# Reshaping a minibinder for a Pseudomonas AraC family regulator

The surface this binder covers is built from short stretches of helix and the loops beside them, with a run of nonpolar side chains bordered by glutamines and a glutamate. It belongs to an AraC family transcriptional regulator from Pseudomonas, and the binder is a helical protein of 65 residues. All structures and outcomes described here come from computation, and none from experiment.

Target sequence, possibly one domain of the full protein: MAQPAAAPGTLCPQREKRVRQLILANLSGPLEVTELARACDLSRSHFSRAFKRTIGVAPQEWIRQQRIKQAKVLISITALSLTQISQECGFCDQAHFCHLFSRSEGINPMTWRRLQLRYRDHLRAVQRAIVNCNGTVIKNSAS

Starting binder sequence: PTVFERYALAMRQLYDAYMAQYPGDEEVRRVYQELLAEMKANAKSERAVREIFRAFLRLLNAKLN

Predicted starting complex, target first:
């Protein structure tokens, strides 16, 4: 039985999966749209149009969104500096990273980090209050 | 703190967060242990430390996406 064709002008499911995986595996380094197109056996212009119809945004914009998403994870989870986070997320320098992060999130990444730490402190205080109401001694194992 | 100390801590923090959600994922546990050992063996090479950290990020991205 023949498989259904992909909608016209889109990436087929195999190409979509391949390009998503390539981008996500390489966020820390350079990502050239021409190289992504080559991985899909498409010209750059054809790839960019097909990517946008499939994903909803241009390849460069989607890459930027994924880099900001990874930065938010690193800010929330790790103690890496903003310089280190910008490097690990593939931004050319910290100033550029801070600018793009602020446009995306509405506040700079240092403020964003501080708010994330206060949110964690609030959750710990609530959880401690719940356990104390139940008469259980809290083991605080925060690292 | 050294470059090694910063990235080893960051990798541990990511590992702990992942394992809190997926405690039975033996592949991530094994790979983390191997990457940490490799990072220790190359602690004086900033490039190697960062590349090993990035290998762990790639694994987690593959698991979560």
């Amino acid at each position: 039985m023949a498989q259904p064709a992909a909608a016209p002008g889109t990436l087929c499911p195999q190409r979509e999966k391949r390009v998503r995986q390539l981008i996500l595996a390489n966020l820390s380094g350079p990502l050239e749209v021409t190289e992504l197109a080559r991985a899909c056996d498409l010209s750059r212009s054809h790839f960019s149009r097909a990517f946008k119809r499939t994903i909803g945004v241009a390849p460069q914009e989607w890459i930027r969104q994924q880099r900001i998403k990874q930065a938010k994870v690193l800010i929330s989870i790790t103690a890496l500096s903003l310089t280190q986070i910008s490097q690990e997320c593939g931004f050319c320098d910290q100033a550029h990273f801070c600018h793009l992060f602020s446009r995306s999130e509405g506040i700079n990444p240092m403020t964003w980090r501080r708010l994330q730490l206060r949110y964690r402190d609030h959750l710990r205080a609530v959880q401690r209050a719940i356990v104390n109401c139940n008469g259980t001694v809290i083991k605080n194992s925060a690292s | 703190p050294t470059v090694f100390e910063r990235y080893a801590l960051a990798m541990r923090q990511l590992y702990d967060a992942y394992m809190a959600q997926y405690p039975g994922d033996e592949e991530v546990r094994r790979v983390y242990q191997e990457l940490l050992a490799e990072m220790k063996a190359n602690a004086k090479s900033e490039r190697a430390v960062r590349e090993i950290f990035r290998a762990f990020l790639r694994l987690l991205n593959a698991k979560l996406n």

The target's Leu74, Ile77, Thr78 and Leu80 form a largely hydrophobic patch, with Gln84, Gln87 and Glu88 on one side and Leu24, Ala25, Ser28 and Gln70 on the other. The binder meets this surface mainly through helices 1 and 3. Every change is made in the binder, and each design is compared with the template, meaning the best design so far.

## Design 1: F53T

F53T brings a large predicted loss. In the template, Phe53 on helix 3 packs against the target's Leu80 and Glu88. With threonine there, the model cannot place the binder reliably. A small, partly polar side chain probably cannot cover the surface that the aromatic ring does.

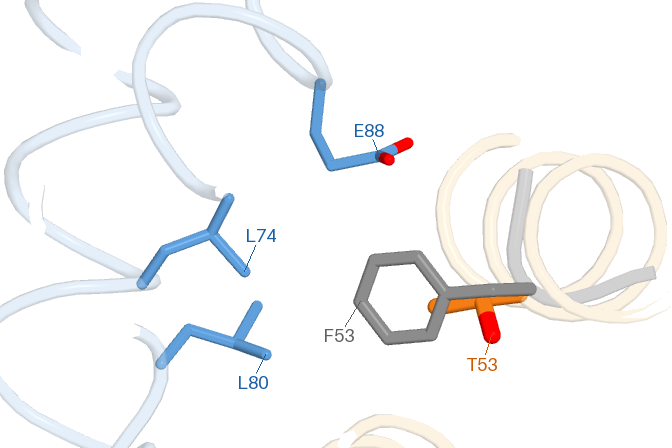
F53T is shown near the target's Leu74, Leu80 and Glu88, with the old side chain gray, the new one orange and target residues blue. Each close-up shows one of several predicted models, with close polar atoms joined by dashes; the text goes by what most predictions agree on, which may be fewer bonds.

## Design 2: L57I and R58P

With L57I and R58P, the modelled interaction gets much weaker. Both sit on helix 3, where Leu57 grazes the target's Ser28, Gln70 and Leu74, and Arg58 rests on the target's Ala25. No dependable binding pose emerges. Proline is the natural suspect because it interrupts a helix's backbone hydrogen bonds, but the two effects cannot be separated.

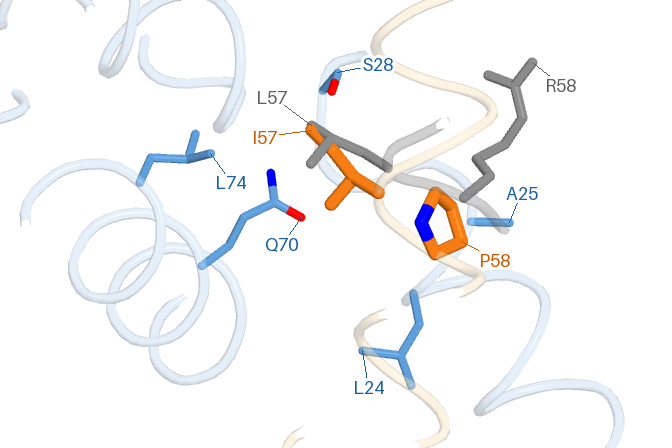
L57I and R58P are shown with the target's Leu24, Ala25, Ser28, Gln70 and Leu74.

## Design 3: E27H and S45D

The pair E27H and S45D is predicted to be beneficial. Neither position 27 on helix 2 nor position 45 in a loop makes steady contact with the target, before or after. Elsewhere, the binder's Arg50 even loses its salt bridge to the target's Glu88. The contacts do not explain this gain. Both changes enter the template.

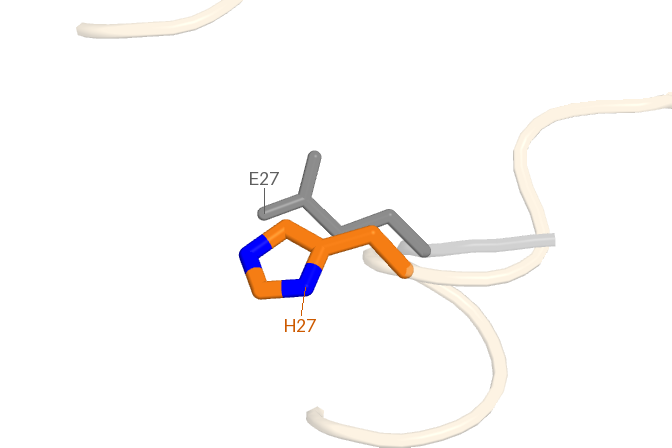
E27H is shown with no target residue close enough to draw.

## Design 4: L14M, F53V and R58Q

Combining L14M, F53V and R58Q gives a design that underperforms badly in silico. The template's Leu14, on helix 1, lies against the target's Leu74, Ile77 and Thr78, while Phe53 and Arg58 supply packing from helix 3. The variant has no trustworthy placement. Valine, like threonine earlier, may be too small at position 53, though the more flexible methionine and the shorter glutamine could also contribute.

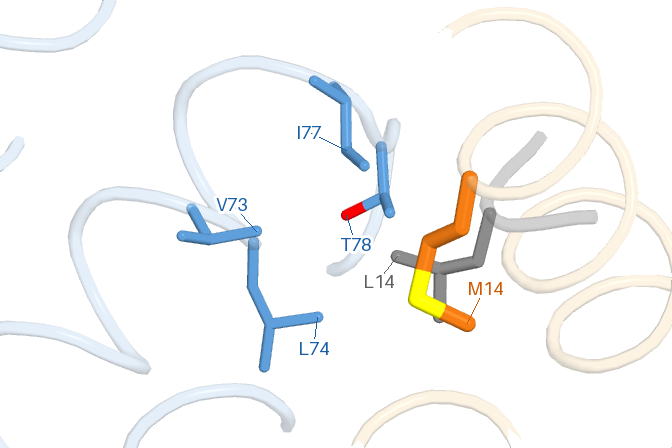
L14M is shown beside the target's Val73, Leu74, Ile77 and Thr78.

## Design 5: Y7I and Q13W

Y7I with Q13W is predicted to be strongly deleterious. Both original helix 1 residues combine packing with a hydrogen bond. Tyr7 lies against the target's Leu80, Gln84 and Glu88 and bonds to Glu88. Gln13 lies against the target's Ile77 and Thr78 and bonds to the backbone of Ala79. Isoleucine has no polar group, and tryptophan is much bulkier than glutamine, so either could explain why the pose becomes uncertain.

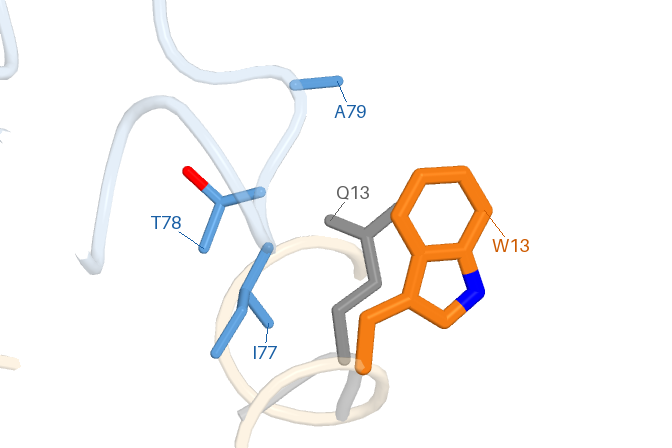
Q13W is shown near the target's Ile77, Thr78 and Ala79, with the variant laid onto the template's pose.

## Design 6: V31T, I52T and N61H

V31T, I52T and N61H together yield a predicted gain. Positions 31 on helix 2 and 52 on helix 3 have no lasting target contact in either form. Asn61, late in helix 3, hydrogen-bonds to the target's Gln70 and to the backbone of its Leu24. His61 keeps the bond to Gln70 and trades the other for packing against Leu24.

A ring that also hydrogen-bonds plausibly suits this mixed surface, but no design isolates the histidine. All three changes are carried forward.

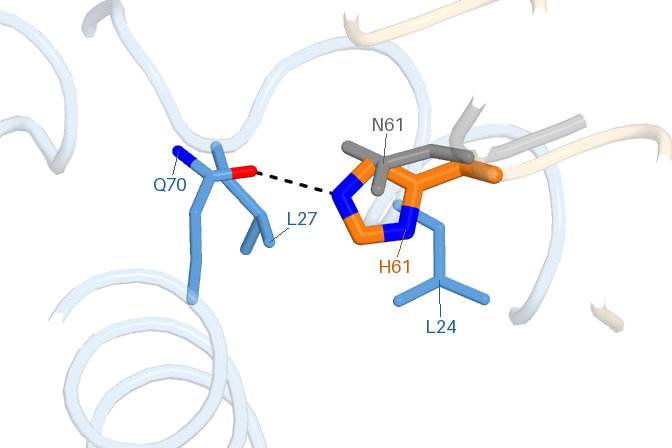
N61H is shown with the target's Leu24, Leu27 and Gln70.

## Design 7: A17V

A17V weakens the modelled interaction. Ala17 on helix 1 packs against the target's Ile77, and Val17 does the same, so its extra carbons reach no new partner. The contacts leave the loss unexplained. Valine may fit the space less well, and its branching near the backbone makes it less suited to a helix than alanine.

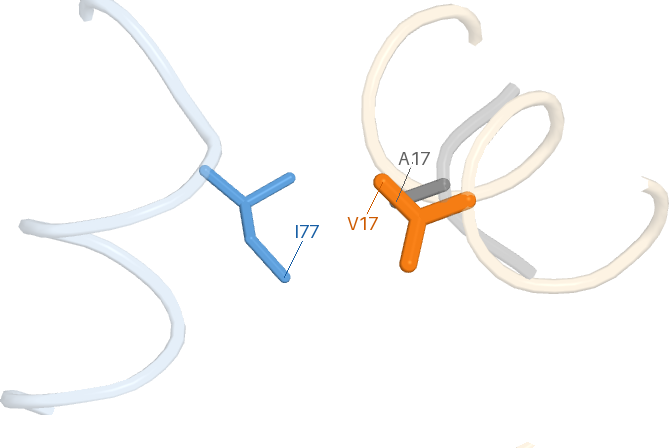
A17V is shown next to the target's Ile77.

## Design 8: R50Q and N65Q

The design carrying R50Q and N65Q underperforms the template in silico. Arg50 on helix 3 now only brushes the target's Gln87 and Glu88, whereas Gln50 hydrogen-bonds to both. At the binder's C-terminus, Gln65 rests on the target's Leu24 just as Asn65 does. Added hydrogen bonds therefore do not guarantee a gain. Removing a positive charge near the target's Glu88 may cost something, but neither change is tested alone.

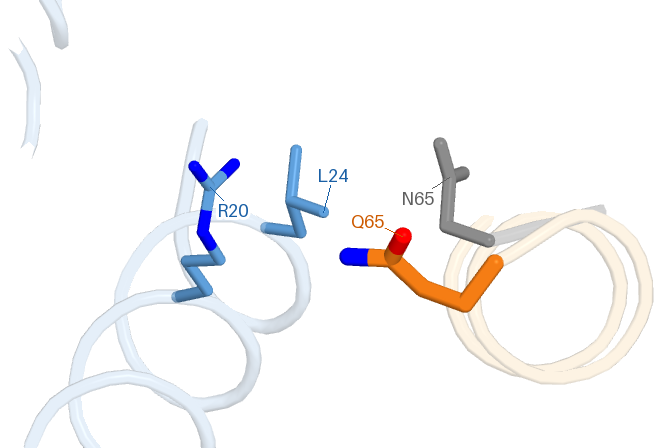
N65Q is shown with the target's Arg20 and Leu24.

## Design 9: Y7G, L14K and R50K

A large predicted loss follows Y7G, L14K and R50K, and the model settles on no convincing complex. Glycine removes the binder's Tyr7 ring and its bond to the target's Glu88. Lysine at position 14 brings a charge to where leucine meets the target's Leu74 and Ile77. Both seem more disruptive than swapping one positive residue for another at the lightly engaged position 50, although that is an inference.

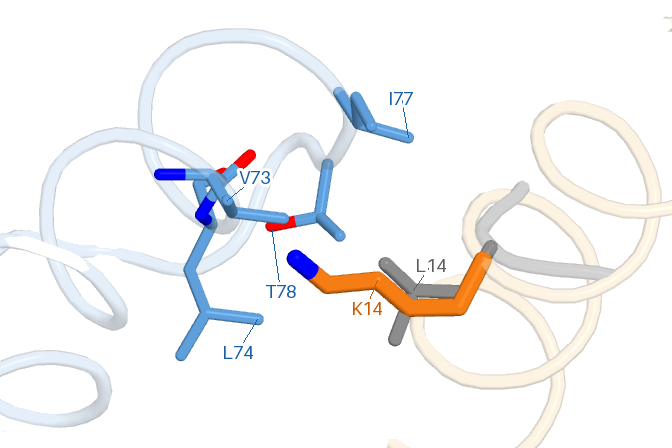
L14K is shown near the target's Val73, Leu74, Ile77 and Thr78, with the variant laid onto the template's pose.

## Design 10: Y7F and A10L

Y7F and A10L make the modelled interaction far weaker. Phenylalanine keeps the ring of Tyr7 but lacks the hydroxyl that bonds to the target's Glu88. Ala10, one helical turn away, sits against the target's Thr78 and Leu80, where leucine may be too large. With no reliable pose to inspect, the missing bond and possible crowding both remain candidates.

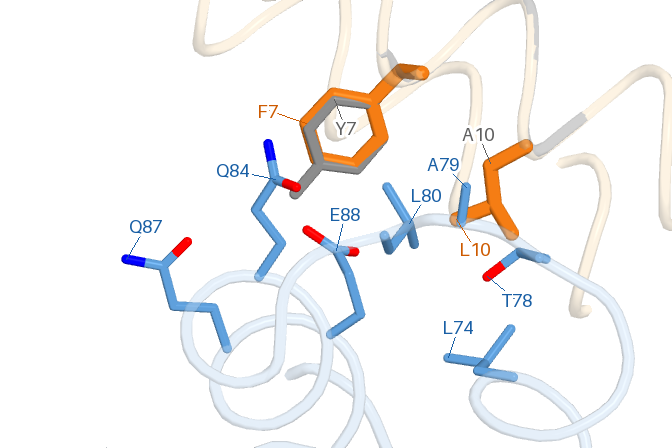
Y7F and A10L are shown on the template's pose, among target residues including Thr78, Leu80, Gln84 and Glu88.

## Design 11: R6Q

R6Q outperforms the template in silico. Arg6 on helix 1 only skims the target's Leu80 and Gln84, while Gln6 forms a hydrogen bond to Gln84. Since this is the only change, the predicted gain belongs to it. The shorter, neutral side chain probably pairs more readily with the target's amide, as both can donate and accept hydrogen bonds. Gln6 joins the template.

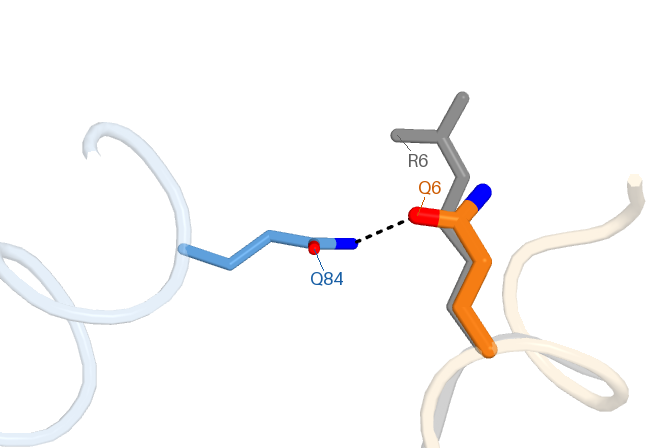
R6Q is shown with the target's Gln84.

## Design 12: R54K, R58Y and H61D

R54K, R58Y and H61D are predicted to be highly deleterious as a set. Along the template's helix 3, Arg54 packs against the target's Ser28 and Glu88 and forms a salt bridge with Glu88, Arg58 meets Ala25, and His61 meets Leu24 and Gln70. Lysine keeps the charge but offers fewer hydrogen-bonding options, tyrosine adds a rigid ring, and aspartate brings a charge beside the target's leucine. Any of these might explain why the binder's position is left unresolved.

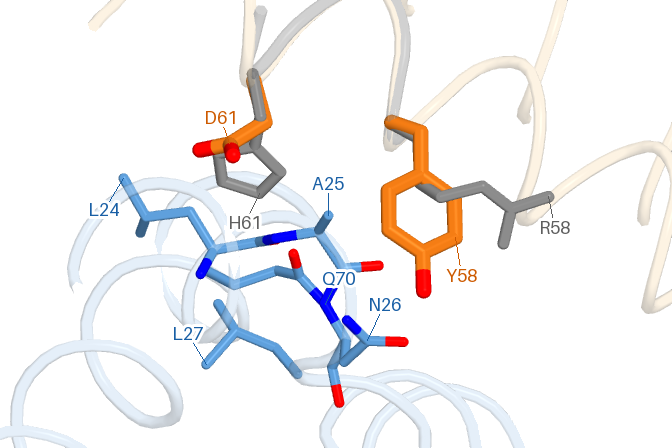
H61D and R58Y are shown on the template's pose, near the target's Leu24, Ala25, Asn26, Leu27 and Gln70.

## Design 13: Q13N, L14W and R54H

Under Q13N, L14W and R54H, the modelled interaction weakens sharply, and no clear binding arrangement is found. Asparagine may fall short of the target's Ala79 backbone, which Gln13 reaches. Tryptophan may overfill the space Leu14 occupies on the hydrophobic patch. Histidine, shorter and mostly neutral, is unlikely to reproduce the salt bridge from Arg54 to the target's Glu88. Their separate shares are unknown.

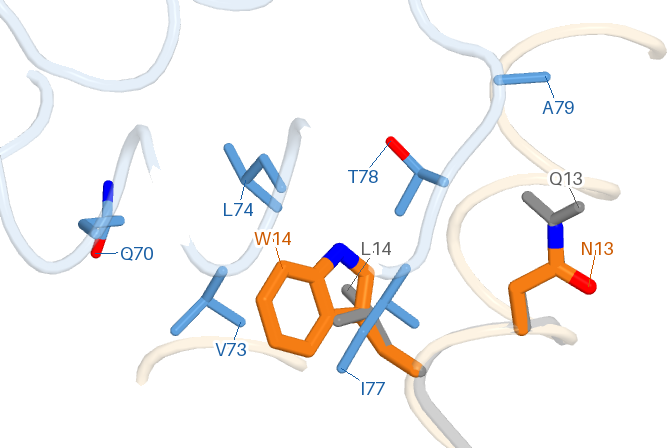
L14W and Q13N are shown on the template's pose, with target residues including Leu74, Ile77, Thr78 and Ala79.

## Design 14: L57Y

L57Y produces a large predicted loss. Where Leu57 makes only glancing contact, Tyr57 packs against the target's Gln70 and Leu74, and the binder's Phe53 also gains contact with Leu74. However, the binder's Leu14 loses Leu74, His61 loses its bond to Gln70, and Asn65 loses Leu24. The larger ring appears to win its own contacts by displacing others, a reason to inspect the whole interface after any change.

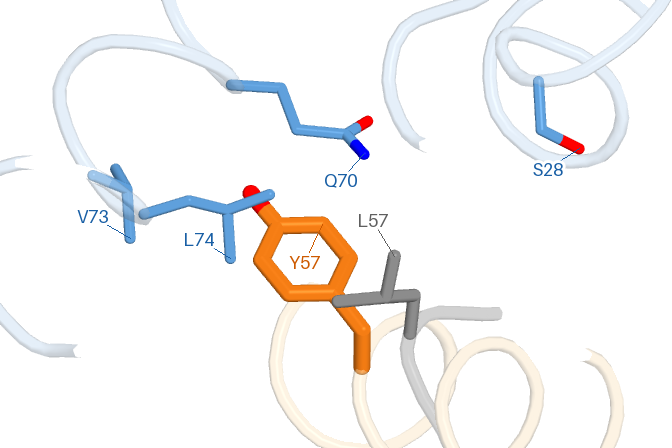
L57Y is shown with the target's Ser28, Gln70, Val73 and Leu74.

## Design 15: F53I

With F53I, the design falls far behind the template in silico. Ile53 loses the packing that Phe53 makes with the target's Leu80 and only just reaches Glu88. New contact between the binder's Arg50 and Glu88 does not compensate. Taken with threonine and valine, this suggests that position 53 needs the reach and broad face of a ring, beyond simple hydrophobicity.

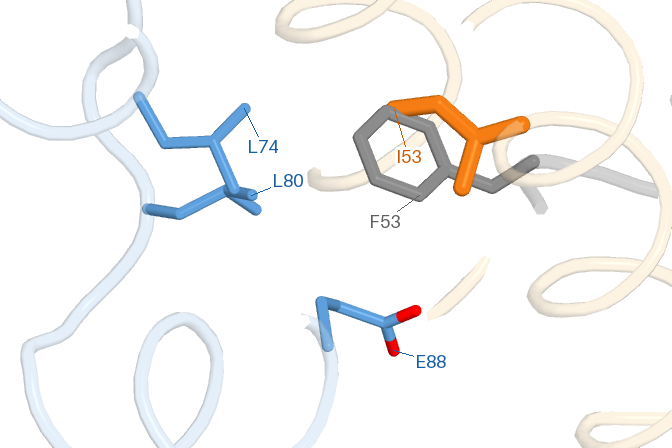
F53I is shown with the target's Leu74, Leu80 and Glu88.

## Design 16: L14A

L14A is predicted to be severely deleterious. Leu14 spans the target's Leu74, Ile77 and Thr78, but Ala14 retains only a faint contact with Ile77. This single change isolates the importance of position 14, and the likely cost is hydrophobic surface left uncovered.

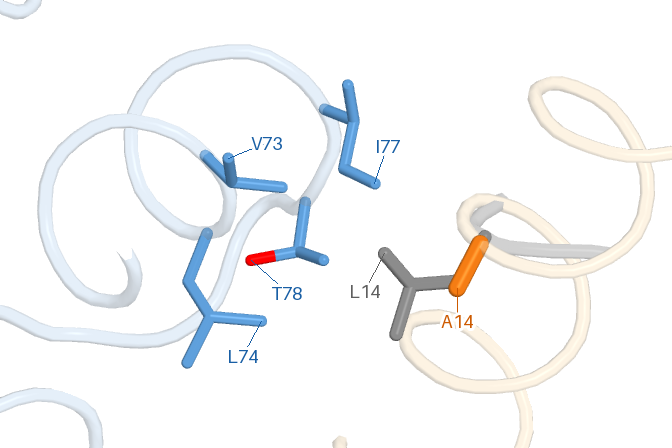
L14A is shown with the target's Val73, Leu74, Ile77 and Thr78.

## Design 17: L9F and L14F

The modelled interaction is much weaker with L9F and L14F. Leu9 on helix 1 has only marginal contact with the target's Ala79, whereas Leu14 sits on the hydrophobic patch. The variant cannot be positioned with confidence. Phenylalanine preserves the nonpolar character at position 14 but may have the wrong shape, and an effect from position 9 cannot be excluded.

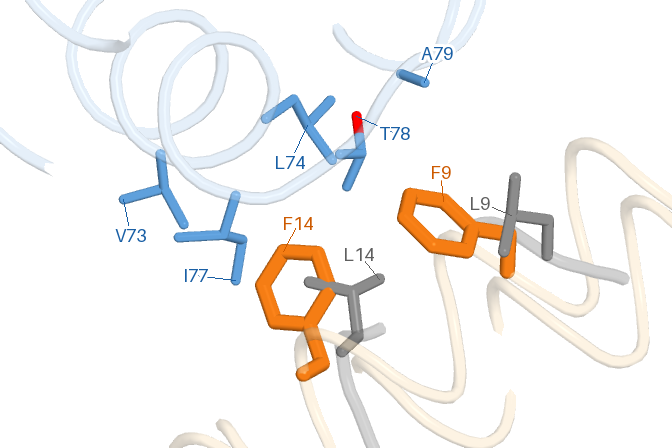
L14F and L9F are shown near the target's Val73, Leu74, Ile77, Thr78 and Ala79.

## The resulting binder

Design 11 is the best overall, carrying R6Q, E27H, V31T, S45D, I52T and N61H. It far outperforms the starting binder in silico, and its interface is predicted with confidence.

Final binder sequence: PTVFEQYALAMRQLYDAYMAQYPGDEHVRRTYQELLAEMKANAKDERAVRETFRAFLRLLHAKLN

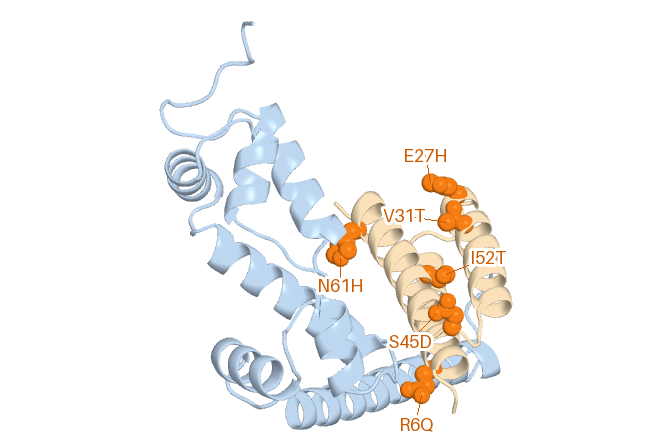
The final complex is shown with the target pale blue, the binder pale orange and side chains that differ from the start as orange spheres.

## What this target wants from a binder

The predictions favor hydrophobic side chains of well-matched shape on the central patch: the binder's Leu14 against the target's Leu74, Ile77 and Thr78, and its Phe53 against Leu80 and Glu88. Shrinking either brings a large predicted loss. Nearby, they favor alanine over valine at binder position 17 and leucine over tyrosine at 57. Keeping Ala10 small also looks prudent, though it is never changed alone.

Around that patch, the predictions favor polar groups with the reach to meet their partners, most clearly the binder's Gln6 with the target's Gln84. The best design also pairs its Tyr7 and Arg54 with the target's Glu88, Gln13 with the Ala79 backbone, His61 with Gln70 and Leu24, and Arg58 with Ala25. These five positions are changed only in combinations, so their individual requirements are less certain.

The modelled results argue against smaller side chains at positions 14 and 53 and against extra bulk that displaces existing contacts. More tentatively, they discourage a charge on the hydrophobic patch or a proline within helix 3.